Client: My target is a YmaF family protein from Sporomusaceae, possibly one domain of it: MFMKEEDRKGPVMDERDTCRELVHVHIYQTITQVADGHNHSILGVSAPARMTNGTHVHCLKGRTSFVEGHWHAYDVYTGPAVSMGDGTHIHYYNGTTSEVEDHEHDFSGATNVAPDIIRAQVKNNLPREDEE

The starting binder is an antibody Fv: VH: EVQLQQSGPELVQPGASVKISCKTSGYTFTDDDMHWVKQSHGKSLEWIGGIDPDDGDTSYKQSFKDKATLTVDKSSSTAYMELNSLTSEDSAVYYCATGNPKYWGQGTLVTVSA VL: DILLTQSPAILSVSPGERVSFSCRASQSVYDFLHWFQQRINGSPRLLIEYTSKSVSGIPSRFSGSGSGTDFTLTINSVESEDIADYYCQQAFSLKNTFGSGTKLEIK

The two are predicted to dock like this:
Amino acid sequence: MFMKEEDRKGPVMDERDTCRELVHVHIYQTITQVADGHNHSILGVSAPARMTNGTHVHCLKGRTSFVEGHWHAYDVYTGPAVSMGDGTHIHYYNGTTSEVEDHEHDFSGATNVAPDIIRAQVKNNLPREDEE
Amino acid sequence: EVQLQQSGPELVQPGASVKISCKTSGYTFTDDDMHWVKQSHGKSLEWIGGIDPDDGDTSYKQSFKDKATLTVDKSSSTAYMELNSLTSEDSAVYYCATGNPKYWGQGTLVTVSA
Amino acid sequence: DILLTQSPAILSVSPGERVSFSCRASQSVYDFLHWFQQRINGSPRLLIEYTSKSVSGIPSRFSGSGSGTDFTLTINSVESEDIADYYCQQAFSLKNTFGSGTKLEIK
Repeated sequence: MFMKEEDRKGPVMDERDTCRELVHVHIYQTITQVADGHNHSILGVSAPARMTNGTHVHCLKGRTSFVEGHWHAYDVYTGPAVSMGDGTHIHYYNGTTSEVEDHEHDFSGATNVAPDIIRAQVKNNLPREDEE
Repeated sequence: EVQLQQSGPELVQPGASVKISCKTSGYTFTDDDMHWVKQSHGKSLEWIGGIDPDDGDTSYKQSFKDKATLTVDKSSSTAYMELNSLTSEDSAVYYCATGNPKYWGQGTLVTVSA
Repeated sequence: DILLTQSPAILSVSPGERVSFSCRASQSVYDFLHWFQQRINGSPRLLIEYTSKSVSGIPSRFSGSGSGTDFTLTINSVESEDIADYYCQQAFSLKNTFGSGTKLEIK
């Protein structure tokens, strides 16, 4: 059973439930393609899951490493979850950085693993005997 | 069973707006996003946009960004799409859909008459 | 945006024949490609999900294959009720896209 009132931007509408799902994130790292004679490293932690199409994706947003006197911004969504078959999953991603000094960099990769999302009605809340 | 029940047909004049509803039942409304799809007569399916019913976050196909506005009402488990500044090019059947999408509404015919 | 190209636009076959529908993506969508059937005056119906996974309630004569950028829907013995339009849809990108469709006609 999962509990937690999640941190939401919109109004909380009639929510008195315990935790409905595990919030998870992924670590990701990659190296951009070479452009303008150099590349950059990307390392970060994704945003929490966004549910779509019966599965989920994550936003990857941040700055590249500082190389040749600059950095680039990136802001992309991953593709959907790819199951590893053991209760964990990864996400592939493809993106292009912001343009700085008349160039940009393509990048791609896969996130590290994270546990699968578990929907409400699972045994996670310890002391209360709510319905189901 | 999962059901998506859309509002009925609309016959409207050019320049007007319409708001189409999609009332859901049989699943937890906030468990997946809602998509909207346009189909002009005899044409292919065209994705308009999607909305996360949990926080109202939206994404749109660029050509619909200034045409469509997606909203939700969590208390009634209902999604809405408003189409503004209607022209004859907006005459079509509009669908709501969820899942991957496995579940589709019945479609809402919008006819913009001259 | 990921462009999906379906070919041919129209397939005309006899009952009992094997038919294949092609869908090509402008970039890899891995296996996040779904197939839909739409009969006249009907809503789209999910036939195959994730390239090749069967969907409950769909006849076993429907199958899917492919990966990356090239995908195929196959009906191994066409029946008269299969007259419909067929669409592929990619769900790799958050901004989903549909193919232009292939119309199946039965001679």

Where do they meet?

Consultant: The structures and the changes in binding are all computed, not measured. Numbering runs sequentially along each chain, with antibody residues marked heavy or light.

The heavy chain sits against the target's Arg50 to Gly54 stretch, where a strand becomes a loop. Heavy Asp33 hydrogen-bonds to target Thr52 and the Asn53 backbone, while heavy Asp57 forms a salt bridge with target Arg50. Light Tyr30, Phe32 and Phe92 cover a patch made of target Gly79, Pro80, Val82 and Tyr92.

Client: Taking that as the baseline, what does heavy Asp52Asn + light Ser28Thr do?

Consultant: This step is computed to be favorable and becomes the baseline. In CDR-H2, heavy Asp52 grazes target Arg50, and the neutral Asn also brushes Met51. In CDR-L1, light Ser28 has no stable partner, while Thr just reaches target Asn94. Heavy Gly99 loses its backbone hydrogen bond to target Gly54. Such faint gains do not explain the result.

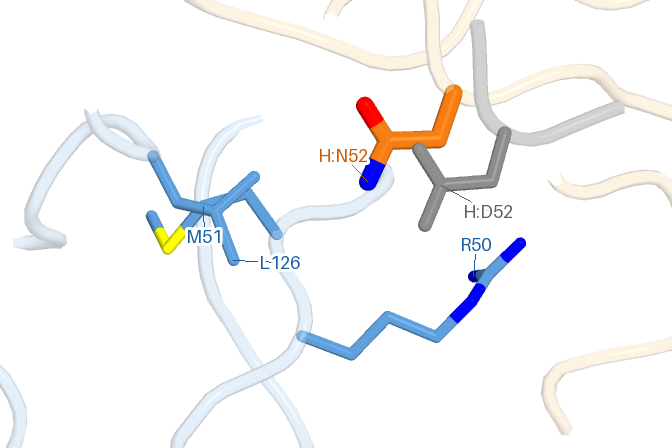
Heavy Asp52Asn is shown with the old side chain gray, the new one orange, and target Arg50, Met51 and Leu126 blue. Throughout, dashed lines are the polar contacts of just the one model drawn; the discussion ignores those that don't recur across predictions.

Client: What about heavy Asp33Arg + heavy Asn100Thr + light Phe32Tyr?

Consultant: That is computed to be strongly unfavorable, so the baseline stays. There, heavy Asp33 in CDR-H1 bonds to target Thr52 and pairs with Arg50, heavy Asn100 skims target Asn53 and Gly54, and light Phe32 rests on target Pro80 and Val82. The variant has no reliable pose. Charge repulsion from target Arg50 is plausible, but the replacements cannot be separated.

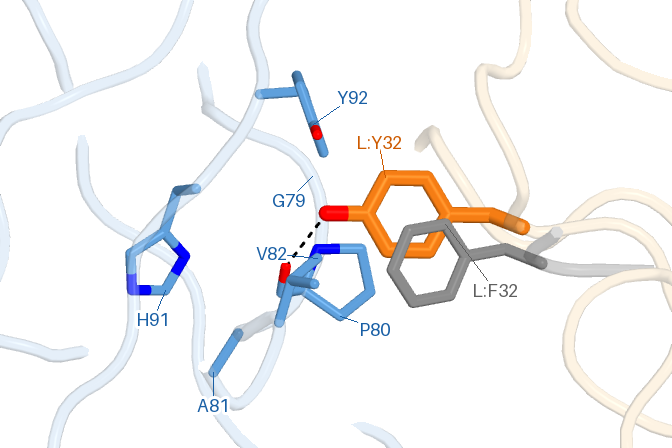
Light Phe32Tyr is shown with target Pro80, Val82, Tyr92 and their neighbors.

Client: And light Asp31Phe?

Consultant: It is computed to be strongly favorable and is carried forward. Light Asp31 in CDR-L1 makes no lasting contact, whereas Phe lies against target Val82, Pro127, Arg128 and Glu129. The ring probably covers nonpolar surface that suits a carboxylate poorly.

The pose also shifts. Light Tyr30 gains a hydrogen bond to the target's Tyr93 backbone, and light Tyr50 meets target Pro127. Heavy Asp33 settles against target Asn53 and gives up its salt bridge with Arg50.

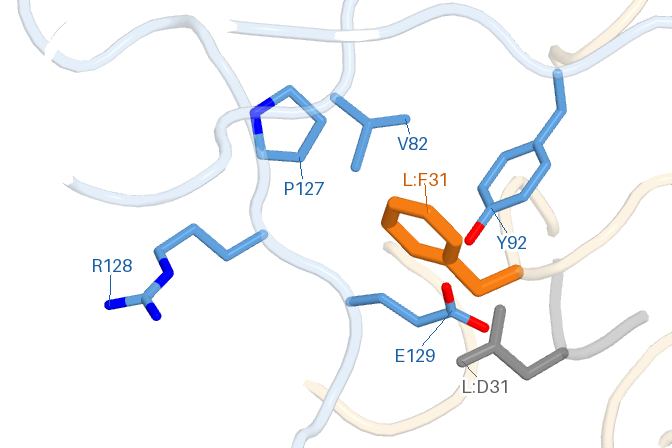
Light Asp31Phe is shown with target Val82, Tyr92, Pro127, Arg128 and Glu129.

Client: How does heavy Ser59Arg + heavy Gly99Val + light Thr28Ser fare?

Consultant: The combination is computed to be favorable, making it the new baseline. Heavy Ser59 in CDR-H2 grazes target Arg50, and Arg extends that faint contact to Thr52 and Asn53. Heavy position 99 in CDR-H3 has no steady partner before or after. Light position 28, back to Ser, goes from brushing target Asn94 to hydrogen-bonding it through its own backbone. Light Leu94 loses its packing against target Arg50. The new bond may help, but no single replacement can take the credit.

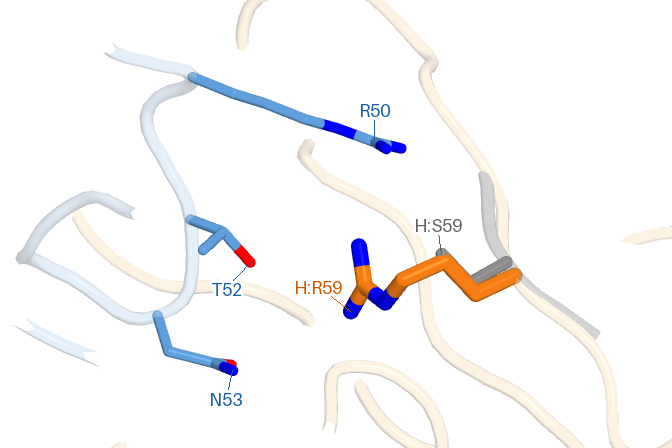
Heavy Ser59Arg is shown with target Arg50, Thr52 and Asn53.

Client: What happens with light Phe31Tyr + light Lys53Trp?

Consultant: The pair is computed to be strongly unfavorable and is dropped. The pose moves, and the close fit of light Phe31 gives way to a Tyr that only skims target Val82, Asn125 and Pro127. In CDR-L2, light Lys53 lies against target Glu132, while Trp sits on Pro127, which light Tyr50 no longer packs against. The added hydroxyl may fit badly, or the bulky Trp may displace its neighbors.

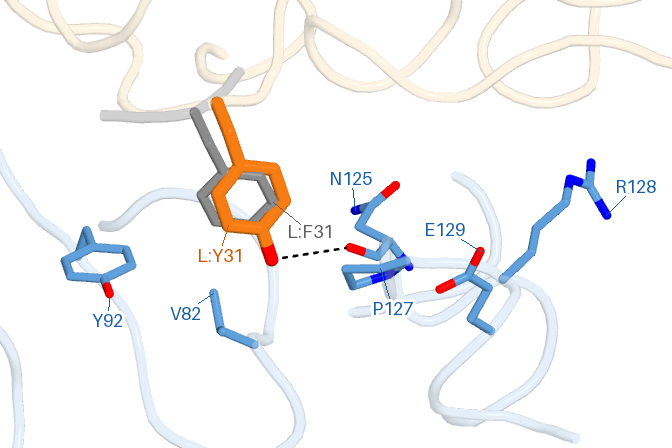
Light Phe31Tyr is shown with target Val82, Tyr92, Asn125 and Pro127 to Glu129.

Client: And heavy Asp32Tyr + heavy Asp33Glu + light Lys53Tyr?

Consultant: The baseline holds, as this step is computed to be very unfavorable. Beforehand, heavy Asp32 brushes target Asn53 and Gly54, heavy Asp33 bonds to target Thr52 and Asn53, and light Lys53 meets target Glu132. The variant cannot be placed with confidence, so crowding of the target loop by larger side chains is only a guess.

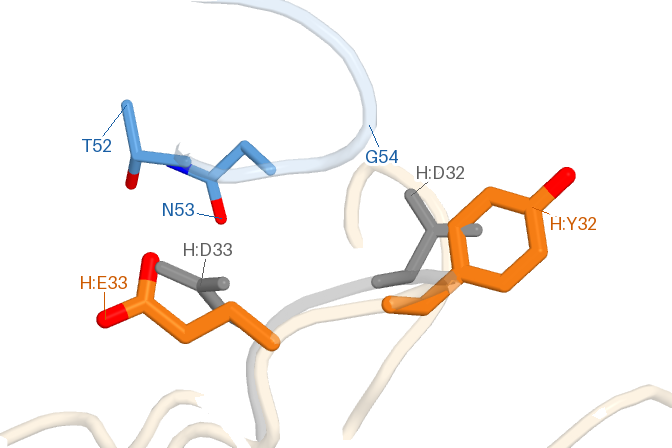
Heavy Asp32Tyr + heavy Asp33Glu is laid onto the earlier design's pose beside target Thr52, Asn53 and Gly54.

Client: What comes of heavy Asp31Ser + heavy Asp57Ser + light Phe92Leu?

Consultant: It is computed to be unfavorable by a wide margin and is not kept. Heavy position 31 grazes target Gly54 either way, but heavy Ser57 loses the salt bridge to target Arg50. In CDR-L3, light Phe92 presses against target Gly79, Tyr92, Tyr93 and Asn94, whereas Leu makes only glancing contacts. Nearby packing rearranges, with light Phe31 trading target Pro127 for Tyr92. The missing charge, the missing ring or both could be responsible.

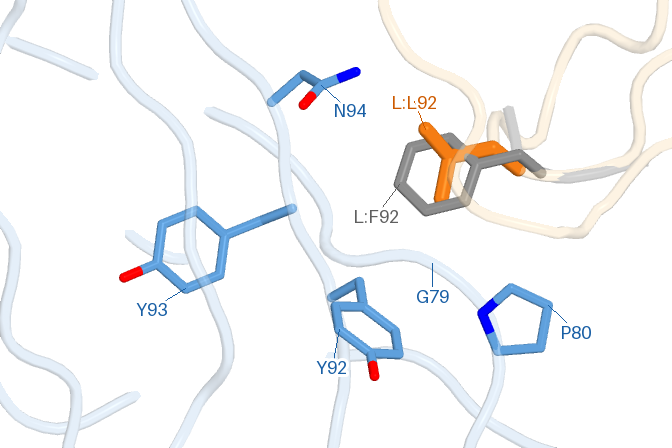
Light Phe92Leu is shown with target Gly79, Pro80 and Tyr92 to Asn94.

Client: How about light Phe32Arg + light Phe92Gln?

Consultant: This too is computed to be strongly unfavorable, leaving the baseline in place. It removes the ring on target Pro80 and Val82 and the ring spanning target Gly79 and Tyr92 to Asn94. No dependable pose emerges. Flexible polar side chains are probably poor substitutes for flat, nonpolar faces here.

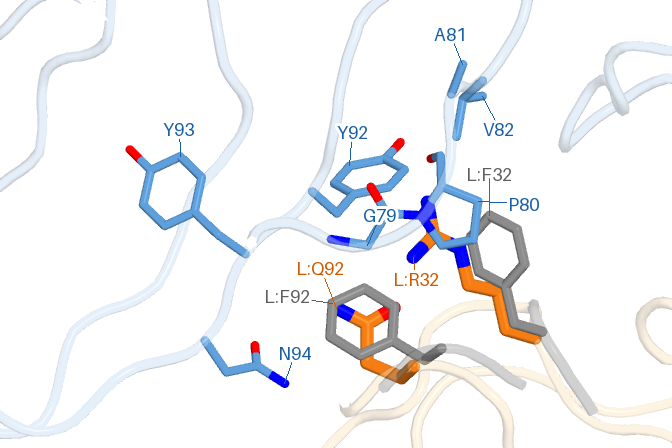
Light Phe32Arg + light Phe92Gln is laid onto the earlier design's pose beside target Gly79 to Val82 and Tyr92 to Asn94.

Client: What does heavy Asp33Glu + heavy Arg59Gly do?

Consultant: That step is computed to be unfavorable and is set aside. Heavy Glu33 keeps the packing and the hydrogen bond to target Thr52, but misses the Asn53 backbone, perhaps because it is a methylene longer. Heavy Gly59 loses Arg's faint contacts. Target Asn94 also loses its hydrogen bond from light Gln27 and its packing with light Phe92.

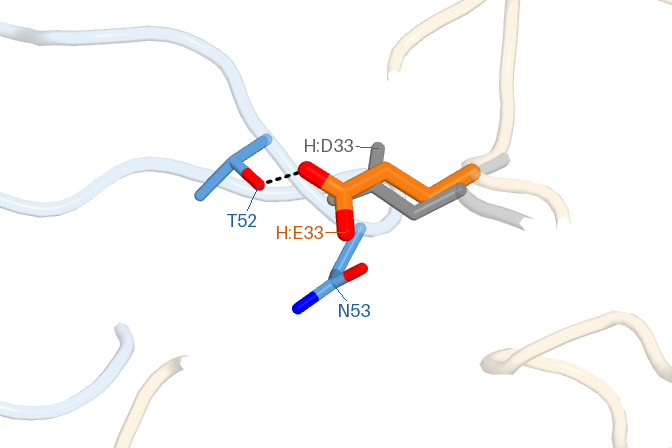
Heavy Asp33Glu is shown with target Thr52 and Asn53.

Client: And light Ser52Thr + light Phe92Glu?

Consultant: The result is computed to be very unfavorable, so neither is kept. Light Ser52 in CDR-L2 only grazes target Glu132, while light Phe92 is well seated by target Gly79 and Tyr92. The variant's pose is too uncertain to read, though putting a charge in place of that ring seems the likelier cause.

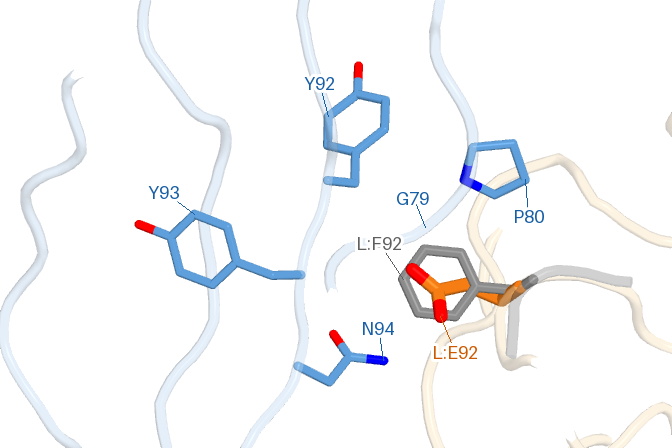
Light Phe92Glu is laid onto the earlier design's pose beside target Gly79, Pro80 and Tyr92 to Asn94.

Client: What about heavy Arg59Ser + light Phe31Asp + light Asn96Arg?

Consultant: Together they are computed to be strongly unfavorable, and the baseline stands. Heavy Ser59 retains just a faint contact with target Arg50. Light Arg96 brushes target Asn53, where Asn has no steady contact. Light Asp31 gives up all of Phe's packing, and light Tyr50 comes off target Pro127. This mirrors the step that introduces light Phe31 alone, suggesting that the lost ring matters most.

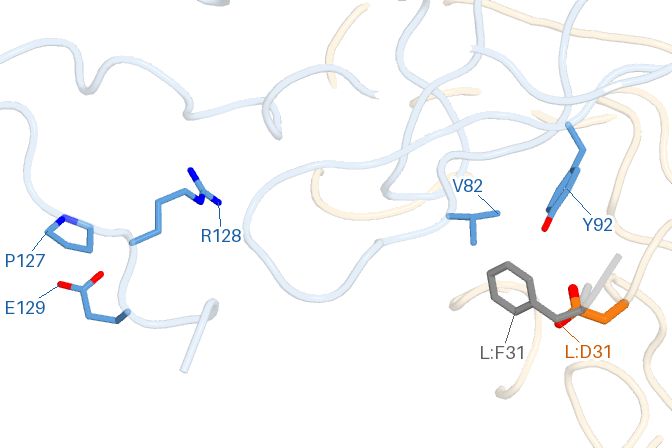
Light Phe31Asp is shown with target Val82, Tyr92 and Pro127 to Glu129.

Client: How does heavy Asp33Gln + light Tyr50His fare?

Consultant: It is computed to be sharply unfavorable and is dropped. Heavy Gln33 still lies against target Thr52 and Asn53 but makes none of Asp's hydrogen bonds. Light His50 loses Tyr's contact with target Pro127, and light Gln27 its bond to target Asn94. Losses on either chain may contribute.

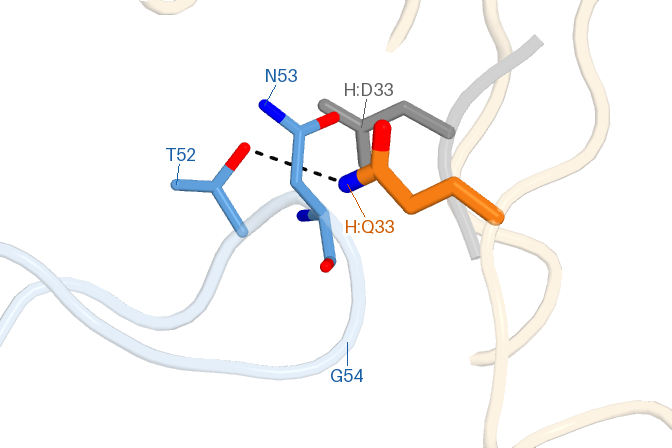
Heavy Asp33Gln is shown with target Thr52, Asn53 and Gly54.

Client: What happens with heavy Asp33Glu + light Tyr30Gly?

Consultant: The baseline stays, because this is computed to be strongly unfavorable. Light Tyr30 lies against target Tyr92 and Asn94, hydrogen-bonding to Asn94 and the Tyr93 backbone. Gly has no side chain to offer there, and heavy Glu33 lengthens the residue that holds target Thr52 and Asn53. Without a trustworthy pose, either explanation is tentative.

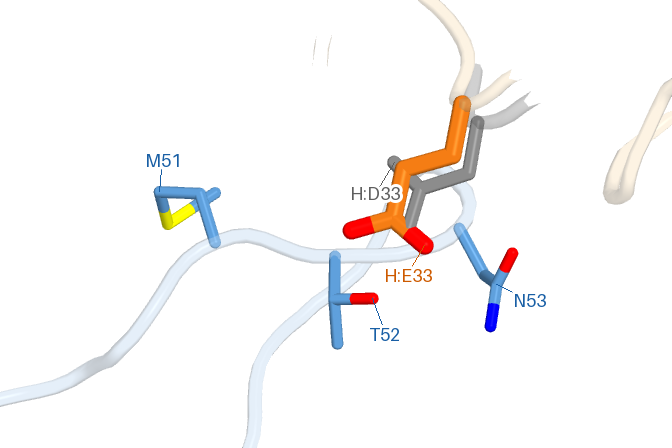
Heavy Asp33Glu is laid onto the earlier design's pose beside target Met51, Thr52 and Asn53.

Client: And light Tyr50Phe?

Consultant: This replacement is computed to be about neutral, and the baseline keeps Tyr. Either ring rests on target Pro127, suggesting that the hydroxyl adds little. Light Phe92 loses its packing against target Asn94 at no evident cost.

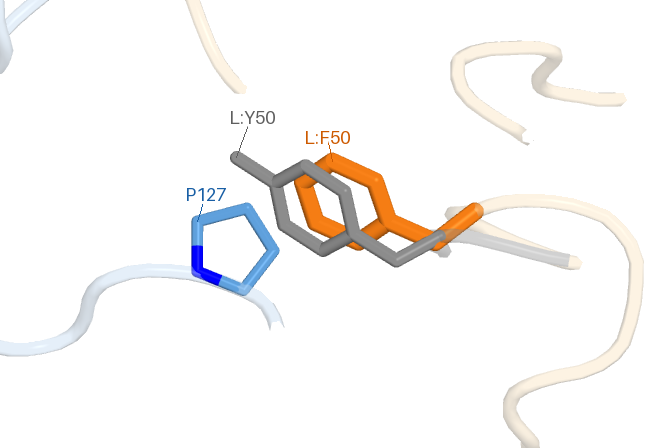
Light Tyr50Phe is shown with target Pro127.

Client: What does heavy Asp33Glu + light Ser28Asn do?

Consultant: The pair is computed to be unfavorable and is not adopted. Light Asn28 keeps Ser's backbone hydrogen bond to target Asn94, although light Gln27 loses its bond there. Heavy Glu33 holds target Thr52 but loses both the packing and the backbone bond at Asn53, again suggesting that Asp's length fits better.

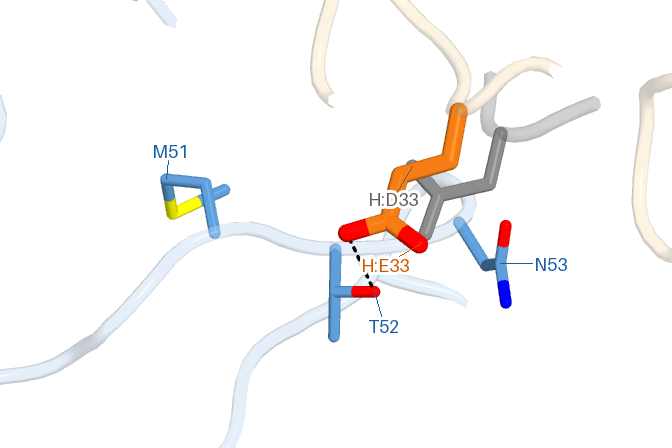
Heavy Asp33Glu is shown with target Met51, Thr52 and Asn53.

Client: Which design comes out best overall?

Consultant: It carries heavy Asp52Asn + heavy Ser59Arg + heavy Gly99Val + light Asp31Phe, with light position 28 back at its original Ser. Relative to the start, it is computed to be strongly favorable, and its interface is predicted with confidence.

Its sequence is: VH: EVQLQQSGPELVQPGASVKISCKTSGYTFTDDDMHWVKQSHGKSLEWIGGINPDDGDTRYKQSFKDKATLTVDKSSSTAYMELNSLTSEDSAVYYCATVNPKYWGQGTLVTVSA VL: DILLTQSPAILSVSPGERVSFSCRASQSVYFFLHWFQQRINGSPRLLIEYTSKSVSGIPSRFSGSGSGTDFTLTINSVESEDIADYYCQQAFSLKNTFGSGTKLEIK

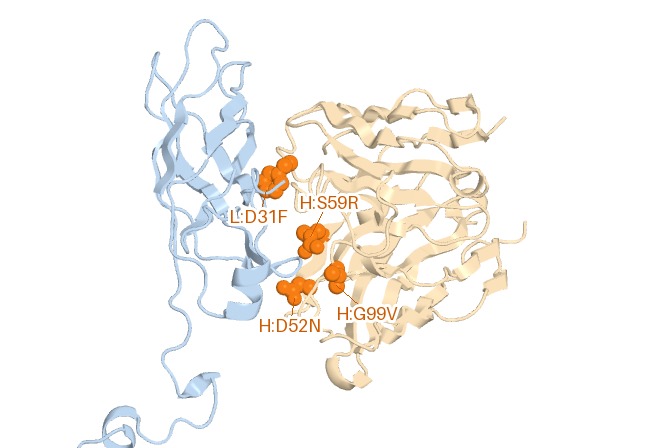
The whole final complex is shown with the target pale blue, the binder pale orange, and side chains that differ from the start as orange spheres.

Client: So what does this target want from a binder?

Consultant: The predictions favor an aromatic light-chain surface beside well-placed polar groups on the heavy chain. The clearest case is light Phe31, against target Val82 and Pro127 to Glu129, because that replacement is assessed alone. Light position 50 accepts Tyr or Phe over target Pro127. The rings of light Tyr30, Phe32 and Phe92 also look worth keeping around target Pro80 and Tyr92 to Asn94, though that evidence comes from combined replacements.

On the heavy chain, the predictions favor the short carboxylate of Asp33 at target Thr52 and Asn53. Every step with Glu, Gln or Arg there is computed to be unfavorable, although each includes other changes. An acid at heavy position 57 appears to suit target Arg50, while heavy His35 and Asn52 hydrogen-bond to target Asn53 and the Met51 backbone, respectively.

The predictions argue against lengthening heavy Asp33, removing the charge facing target Arg50, or exchanging the light chain's contacting rings for small, polar or charged side chains.